# Fitting a nanobody to a diguanylate cyclase

The starting design was a 113-residue nanobody with no well-defined position on its target, a diguanylate cyclase from an unclassified Sphingomonas. All structures and effects described here were obtained by computation, and none was measured in an experiment.

The target, possibly a single domain of the protein: MTIRQPRWAFHAVPSASASGLWECDLATEQLIWSDGVYDLFGLPRGVAIDRAATLAQYVPESRIAMECHRVAAIRDKTGFTVDAQIRVDGAVRWIRIAAHVECIDGAAVRLRGAKYDVTLERSLIAA

The starting nanobody: QVQLQESGGGLVQPGGSLRLSCAASGTTSSLYLMGWYRQAPGKERELVASIDKYDFETYAESVEGRFTISRDNVKNTLYLQMNSLKPEDTAMYYCRDYRTDSWGQGTQVTVSS

A model of the two together, with the target as the first chain:
Amino acid sequence: MTIRQPRWAFHAVPSASASGLWECDLATEQLIWSDGVYDLFGLPRGVAIDRAATLAQYVPESRIAMECHRVAAIRDKTGFTVDAQIRVDGAVRWIRIAAHVECIDGAAVRLRGAKYDVTLERSLIAA
Amino acid sequence: QVQLQESGGGLVQPGGSLRLSCAASGTTSSLYLMGWYRQAPGKERELVASIDKYDFETYAESVEGRFTISRDNVKNTLYLQMNSLKPEDTAMYYCRDYRTDSWGQGTQVTVSS
């Protein structure tokens, strides 16, 4: 399988501070975002968020890549970090999504993590 | 344990159509994130189409407009409708269940005059 993401998408730690924190309940796929994640996606803070709607903001290749990492992390009860492109107000923004899987009694129940704006970092590396 | 079985491949002339099926069996309850891949001799296996639980479909540029992915969650079956087939579509086609990291054994599609 050929992944369409650029080779320079891999970063261990972004140079910018985290935009915010997020959680996802695995049974319902309900999201909880801090204010910074709303800002990152260009959404009014505190509005109801629906995972299907936020996935629609991802560039298609990034959506499938992120979903693949997420599904594997849940299956293996590990974590993931992936860089992805989203569209905000007609412009593309690079974000880094980091998460780990929270387990109760050996069952995966929640994803918890952080999201970062890595657009500047990616532009400086990609030159 | 999840088992995936592809079917529907065959020999077809350019411009023809085939419909591939991928039956899922075992402990799966529904198809969450599924994909069709293909591998031509001497090439890497490539993603052809995917579908997620929200019915968002993705397609490789080379097949967009010609192929349609779909699923039937009652029958636990994934489909690939392939229209306007070209010789470059010749490959072994595999389905994948991303949730369990399972692959089928593949079904051969051959497009030849």
């Amino acid at each position: 399988m050929t992944i369409r993401q650029p080779r320079w998408a891999f970063h261990a730690v972004p140079s910018a501070s985290a935009s915010g924190l997020w959680e996802c309940d695995l049974a319902t796929e309900q999201l909880i975002w801090s204010d910074g994640v709303y800002d990152l996606f260009g959404l009014p803070r505190g509005v109801a968020i629906d995972r299907a709607a936020t996935l629609a903001q991802y560039v298609p290749e990034s959506r499938i890549a992120m979903e693949c990492h997420r599904v594997a992390a849940i299956r293996d009860k590990t974590g993931f970090t992936v860089d992805a492109q989203i569209r905000v107000d007609g412009a593309v923004r690079w974000i880094r999504i980091a998460a780990h899987v929270e387990c109760i009694d050996g069952a995966a129940v929640r994803l918890r993590g952080a999201k970062y704006d890595v657009t500047l970092e990616r532009s400086l590396i990609a030159a | 344990q999840v088992q995936l079985q592809e079917s529907g491949g065959g020999l077809v002339q350019p411009g023809g159509s085939l419909r591939l099926s991928c039956a899922a069996s075992g402990t799966t309850s529904s198809l969450y994130l599924m994909g069709w891949y293909r591998q031509a001799p001497g090439k890497e296996r490539e993603l052809v189409a995917s579908i997620d639980k929200y019915d968002f479909e993705t397609y490789a540029e080379s097949v967009e407009g010609r192929f349609t992915i779909s699923r039937d969650n009652v029958k636990n079956t994934l489909y690939l409708q392939m229209n306007s087939l070209k010789p470059e579509d010749t490959a072994m086609y595999y389905c994948r269940d991303y949730r369990t990291d399972s692959w089928g054994q593949g079904t051969q599609v051959t497009v030849s005059s």

Residues are numbered sequentially along each chain, without an antibody numbering scheme. Each variant was made from the running best and compared with it. Every substitution fell in one of the binder's three loops, CDR1, CDR2 and CDR3.

## CDR1 and CDR3

According to the prediction, the Y32I variant bound the target worse than the starting design. This CDR1 substitution traded an aromatic ring and its hydroxyl for a branched hydrocarbon. Neither design could be placed reliably on the target, so no contact explains the difference, and Y32 stayed.

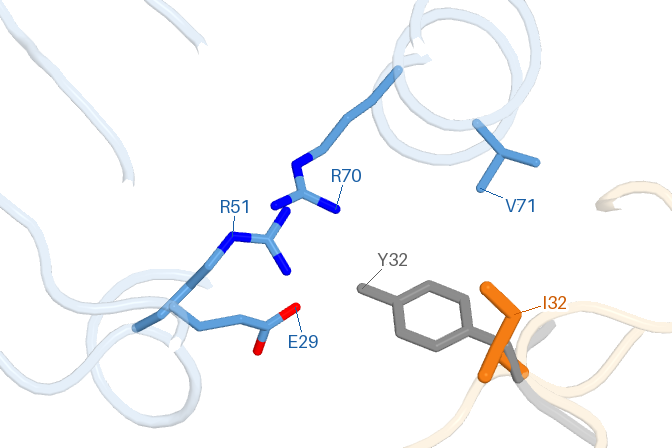
Y32I, with the old side chain in gray, the new one in orange and target residues E29, R51, R70 and V71 in blue. Here and below, any dashes link polar atoms that lie close in one sampled model; the text counts only contacts that most of the models share.

For predicted binding to the target, R96K was highly beneficial, and this variant became the running best. The nanobody now settled into a definite position against a mostly helical surface. Yet K96, at the base of CDR3, made no consistent contact with the target. Lysine keeps arginine's positive charge with a smaller end group, so the effect may have been indirect, perhaps through the way the loop sat.

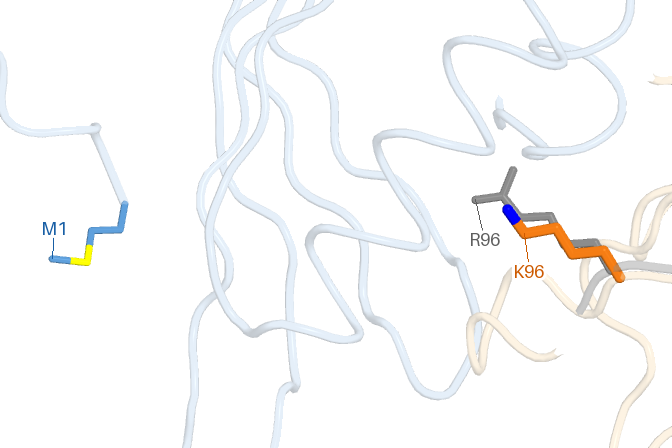
R96K in CDR3, shown with the target's M1.

The binder was then changed by Y32R+Y98R+R99S. What followed for predicted binding was severe impairment, and the variant was discarded. In the running best, Y32 hydrogen-bonded to the target's E29 and R70 and lay against E29 and V71. In CDR3, Y98 rested on the target's C68 and made a backbone hydrogen bond to R75, while R99 only grazed the target's V71 and R75. The variant had no reliable placement. Losing both aromatic rings is a plausible cause, although the three substitutions cannot be separated here.

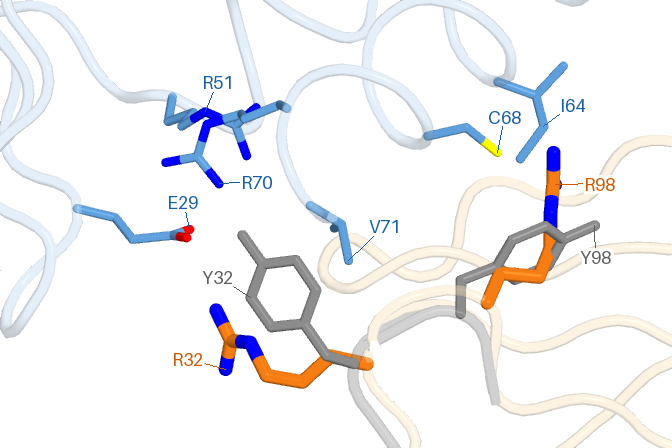
Y98R and Y32R, overlaid on the earlier design's pose, with target residues including E29, C68, R70 and V71.

In silico, L31F left affinity for the target about the same. Neither leucine nor the larger phenylalanine made a lasting contact from this CDR1 position, which fits the lack of an effect. The running best kept L31.

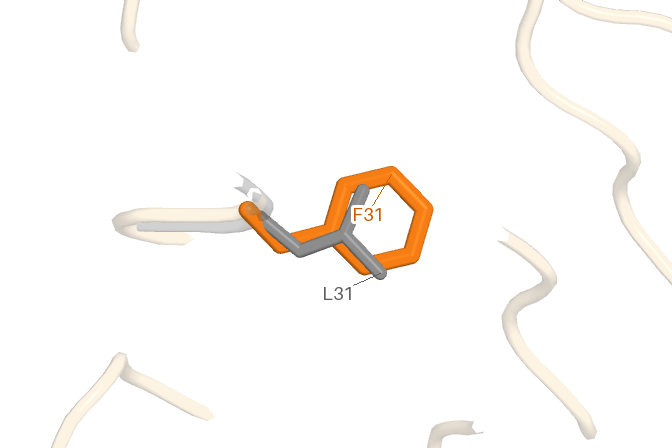
L31F in CDR1, with no target residue near enough to be drawn.

Introducing R99F into the binder lowered its predicted affinity, so R99 stayed. Where arginine had only brushed the target's V71 and R75, phenylalanine packed against V71 and I74. An aromatic ring on two hydrophobic side chains looks like a good match, so the contacts do not explain the loss. Extra packing did not by itself make a better design.

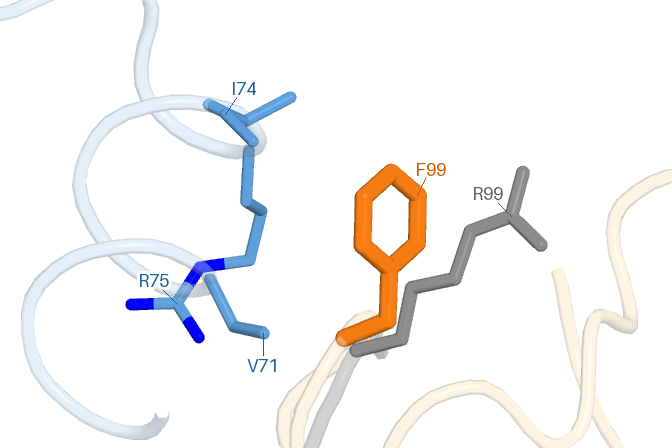
R99F beside the target's V71, I74 and R75.

## CDR2 and CDR1 along the target's helices

Y54H left the binder's modelled hold on the target much looser than that of the running best. Y54, in CDR2, had hydrogen-bonded to E29 on a target strand while lying against the helical residues R51, A52 and L55. With histidine, the nanobody lost its defined position. The smaller, more polar ring probably could not both cover that patch and reach the glutamate, and Y54 was retained.

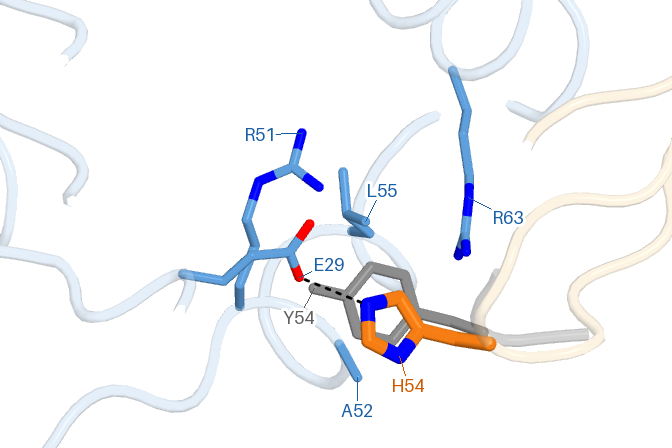
Y54H with the target's E29, R51, A52, L55 and R63.

The L33M variant was predicted to bind far worse than the running best and was dropped. L33, in CDR1, had nestled among the target's I64, E67, C68 and V71, which line one face of a helix. Methionine is also hydrophobic, but it gave no dependable pose. This suggests that the site is sensitive to shape, with compact, branched leucine fitting better than a longer, more flexible chain.

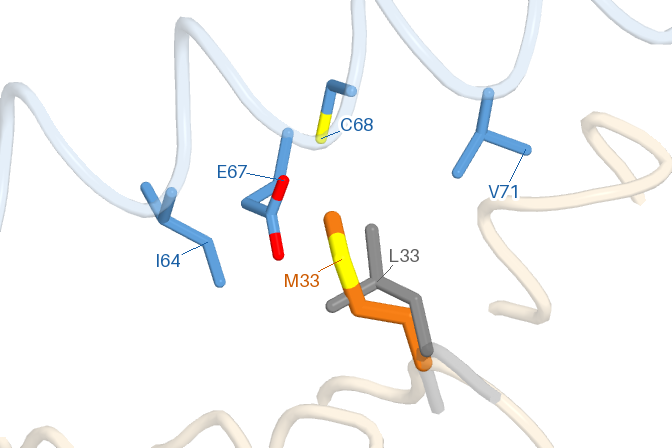
L33M with the target's I64, E67, C68 and V71.

For computed binding, S50R+D52T+F56L was very harmful, and none of these CDR2 substitutions was kept. S50 had touched the target's I64, and F56 had covered A52, L55, A56 and R63. The binder's D52 had sat close to the target's E67, an unfavorable pairing of negative charges. Any relief from removing that charge was not enough, as the variant had no settled position. A bulky arginine at 50 or the missing ring at 56 could be responsible, and D52T cannot be ruled out.

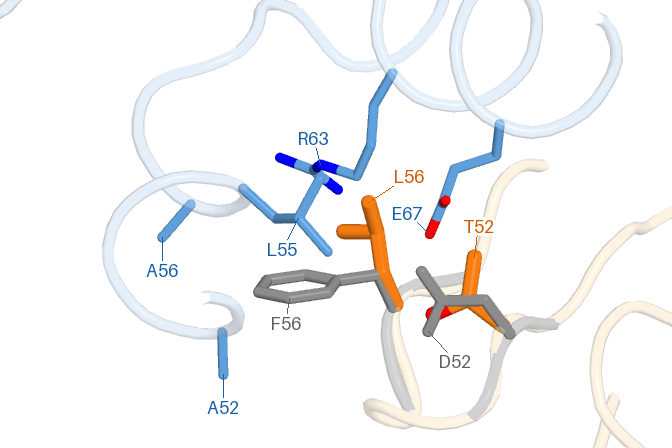
F56L and D52T, overlaid on the earlier design's pose, with the target's A52, L55, A56, R63 and E67.

## Around the target's E29 and V71

The binder next received T28I+K53S+R99M. The predicted result was a large impairment, and the running best stood. T28 in CDR1 had made no stable contact and R99 only slight ones, but K53 in CDR2 had formed a salt bridge with the target's E29. Serine cannot supply that charge, which makes K53S the likeliest reason the variant could no longer be placed, though it was never tested alone.

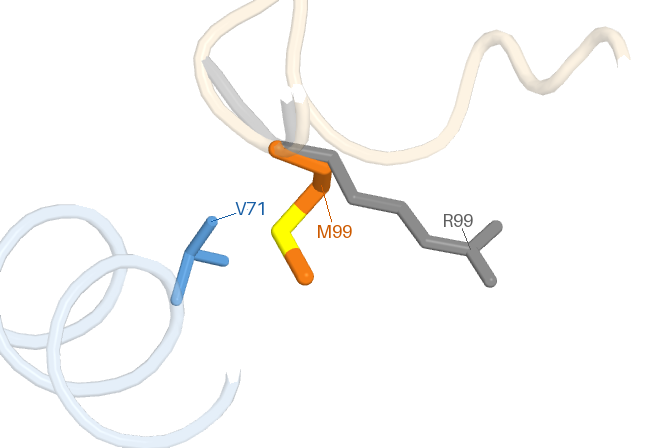
R99M, overlaid on the earlier design's pose, with the target's V71.

In silico, Y32F sharply lowered affinity for the target, so tyrosine stayed. The substitution removed only the hydroxyl from a residue that had hydrogen-bonded to the target's E29 and R70. The ring could in principle still have rested on V71, but the pose became uncertain. The inference is that the polar tip of Y32 mattered, which is also consistent with the earlier result for isoleucine.

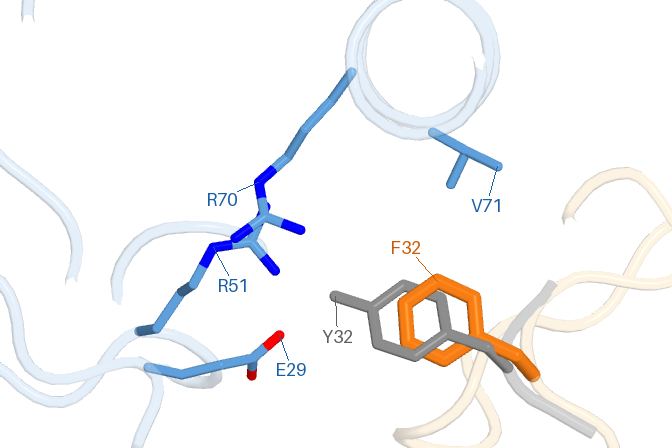
Y32F with the target's E29, R51, R70 and V71.

Introducing L33G greatly reduced the binder's expected affinity, and the variant was set aside. Glycine removed the whole side chain that had sat among the target's I64, E67, C68 and V71, and no clear binding position remained. Together with L33M, this suggests that the helix face needs hydrophobic bulk in a particular shape.

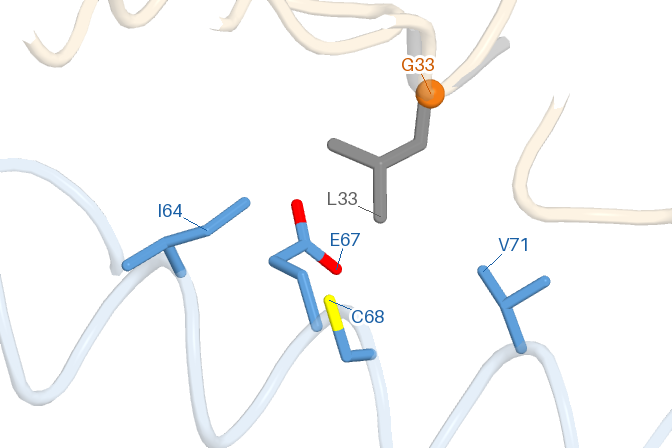
L33G, overlaid on the earlier design's pose, with the target's I64, E67, C68 and V71.

## The helical stretch from the target's P60 to R75

T58Y made the binder's predicted hold on the target much tighter, and it joined R96K in the running best. Threonine, at the end of CDR2, had only just reached the target's P60 and I64. Tyrosine lay against E61 and I64. Its longer, broader side chain probably bridged a gap, extending the interface along the helical surface that the binder's L33 already occupied.

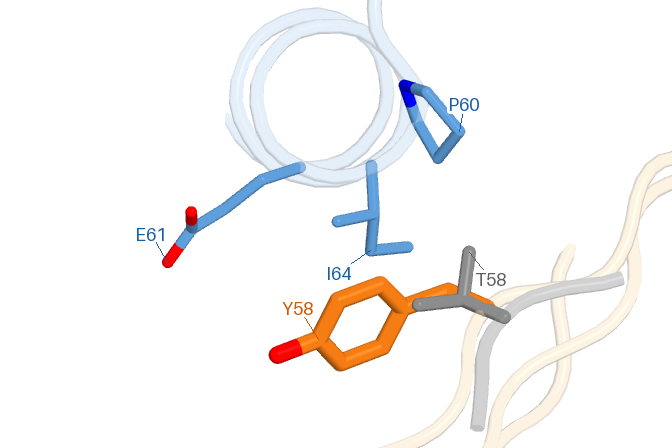
T58Y with the target's P60, E61 and I64.

According to the prediction, the L33G+Y58V+Y98L variant bound far worse than this new running best, and it was not carried forward. It shrank the side chains at three stations along the target helix: Y58 at E61 and I64, L33 in the middle and Y98 at C68. The nanobody again lacked a definite pose. L33G had been very damaging alone and may account for the result, so little can be concluded about the other two.

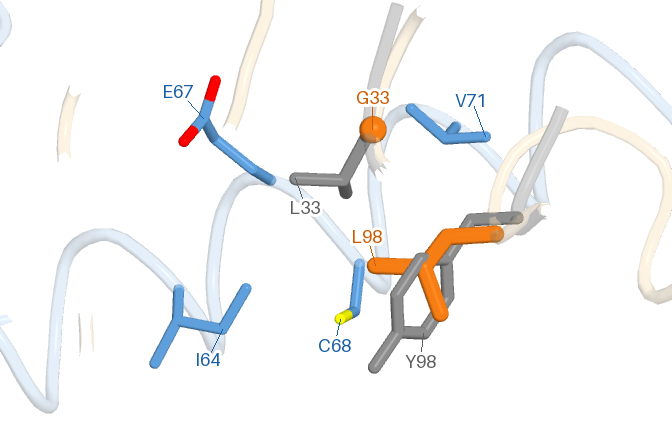
L33G and Y98L, overlaid on the earlier design's pose, with the target's I64, E67, C68 and V71.

For modelled binding, R99E was strongly harmful, and the variant was rejected. A negative charge might seem suited to the target's nearby R75, but glutamate only skimmed V71 and R75, as arginine had. The differences appeared elsewhere. The binder's D52 gained a salt bridge to the target's R63, and F56 and Y58 both picked up the target's P60. Meanwhile Y32, D52 and F56 lost their packing against the target's E29, E67 and A52, respectively. This hints at a less favorable seating of the whole nanobody, which the local contacts do not explain.

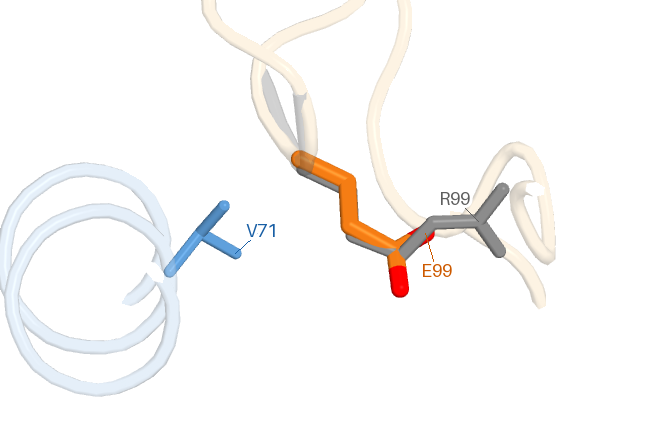
R99E beside the target's V71.

## CDR2 at the target's A52 and L55

The binder was changed by F56Y, and a steep fall in predicted binding followed. Phenylalanine had covered the target's A52, L55, A56 and R63, whereas tyrosine kept only R63. The added hydroxyl probably suited that largely nonpolar patch poorly. Elsewhere, the binder's L33 and S50 lost the target's I64, and D52 stopped packing against E67. New contacts did not compensate: D52 formed a salt bridge with the target's R63, K53 leaned on E29 and Y58 on P60. F56 was retained.

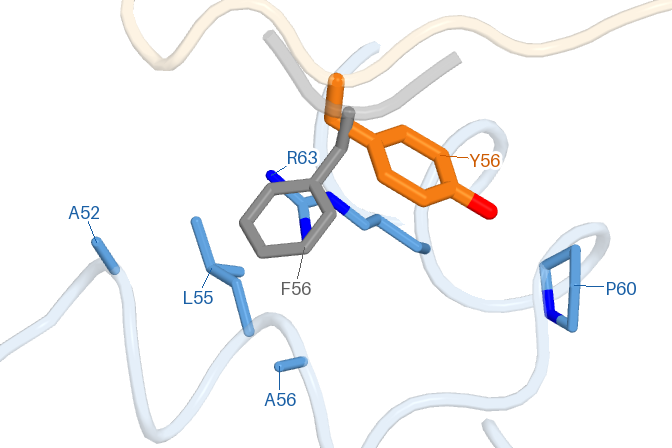
F56Y with the target's A52, L55, A56, P60 and R63.

In silico, Y54M cut affinity for the target by a wide margin, and Y54 stayed. Tyrosine had hydrogen-bonded to the target's E29 and rested on A52 and L55, while methionine yielded no trustworthy pose. Methionine offers hydrophobic surface without a hydrogen-bond donor, and histidine had offered a donor on a smaller ring. Both results suggest that this position needs tyrosine's combination of reach, surface and hydroxyl.

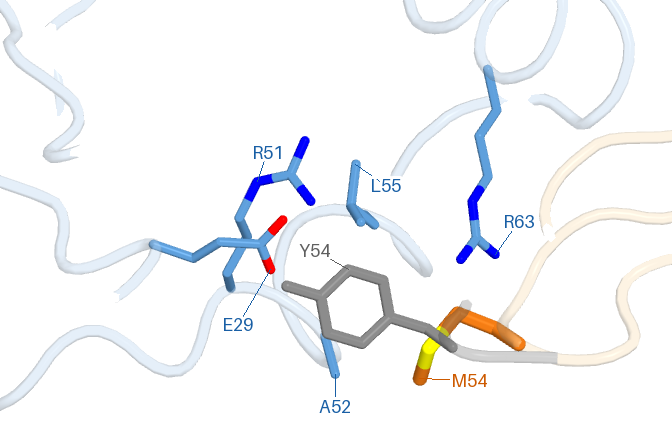
Y54M with the target's E29, R51, A52, L55 and R63.

## CDR1 and CDR3 near the target's C68 and V71

Introducing L31F+Y98F+R99E raised the binder's predicted affinity, and all three substitutions were carried forward. Their own contacts were unchanged. F31 had no steady partner, F98 kept the packing against the target's C68 and the backbone hydrogen bond to R75, and E99 still only brushed V71 and R75. The binder's Y32, however, gave up its contacts with the target's E29 and its hydrogen bond to R70, and instead packed against and hydrogen-bonded to E67.

No single substitution can take the credit. L31F had been neutral in an earlier design, R99E alone had been very harmful, and Y98F was never tested separately. The effect of glutamate at 99 may depend on its neighbors.

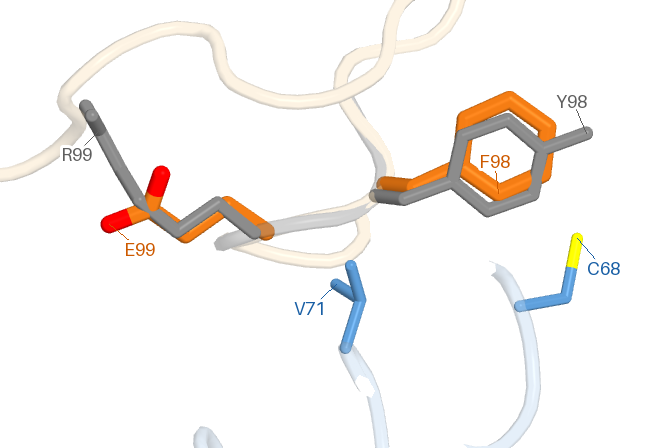
Y98F and R99E with the target's C68 and V71.

## The interface as a whole

The best design overall was L31F+T58Y+R96K+Y98F+R99E. It had a well-defined modelled interface and was predicted to bind far better than the starting nanobody.

Its sequence: QVQLQESGGGLVQPGGSLRLSCAASGTTSSFYLMGWYRQAPGKERELVASIDKYDFEYYAESVEGRFTISRDNVKNTLYLQMNSLKPEDTAMYYCKDFETDSWGQGTQVTVSS

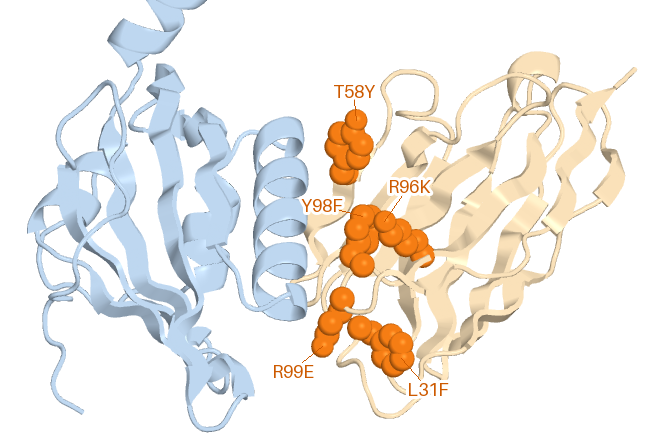
The final complex, with the target in pale blue, the binder in pale orange and the side chains that differ from the start as orange spheres.

The predictions favor a binder that lays closely fitting side chains along the target's helix from E61 to R75. That means leucine at 33 against I64, E67, C68 and V71, flanked by tyrosine at 58 on E61 and I64 and an aromatic ring at 98 on C68. Tyrosine at 32 adds packing and hydrogen bonds, in the final design to the target's R51 and E67, while the binder's D101 rests against R75.

On the neighboring patch, they favor phenylalanine at 56 over the target's A52, L55 and A56, with tyrosine at 54 and probably lysine at 53 to engage E29. They also prefer lysine to arginine at 96, despite its lack of a steady contact.

The changes they disfavor are removing the hydroxyl at 32, adding one at 56, reshaping the leucine at 33 and replacing the tyrosine at 54. Position 99 also calls for care: although it hardly touched the target, both single substitutions there lowered predicted binding, and glutamate was accepted only in combination.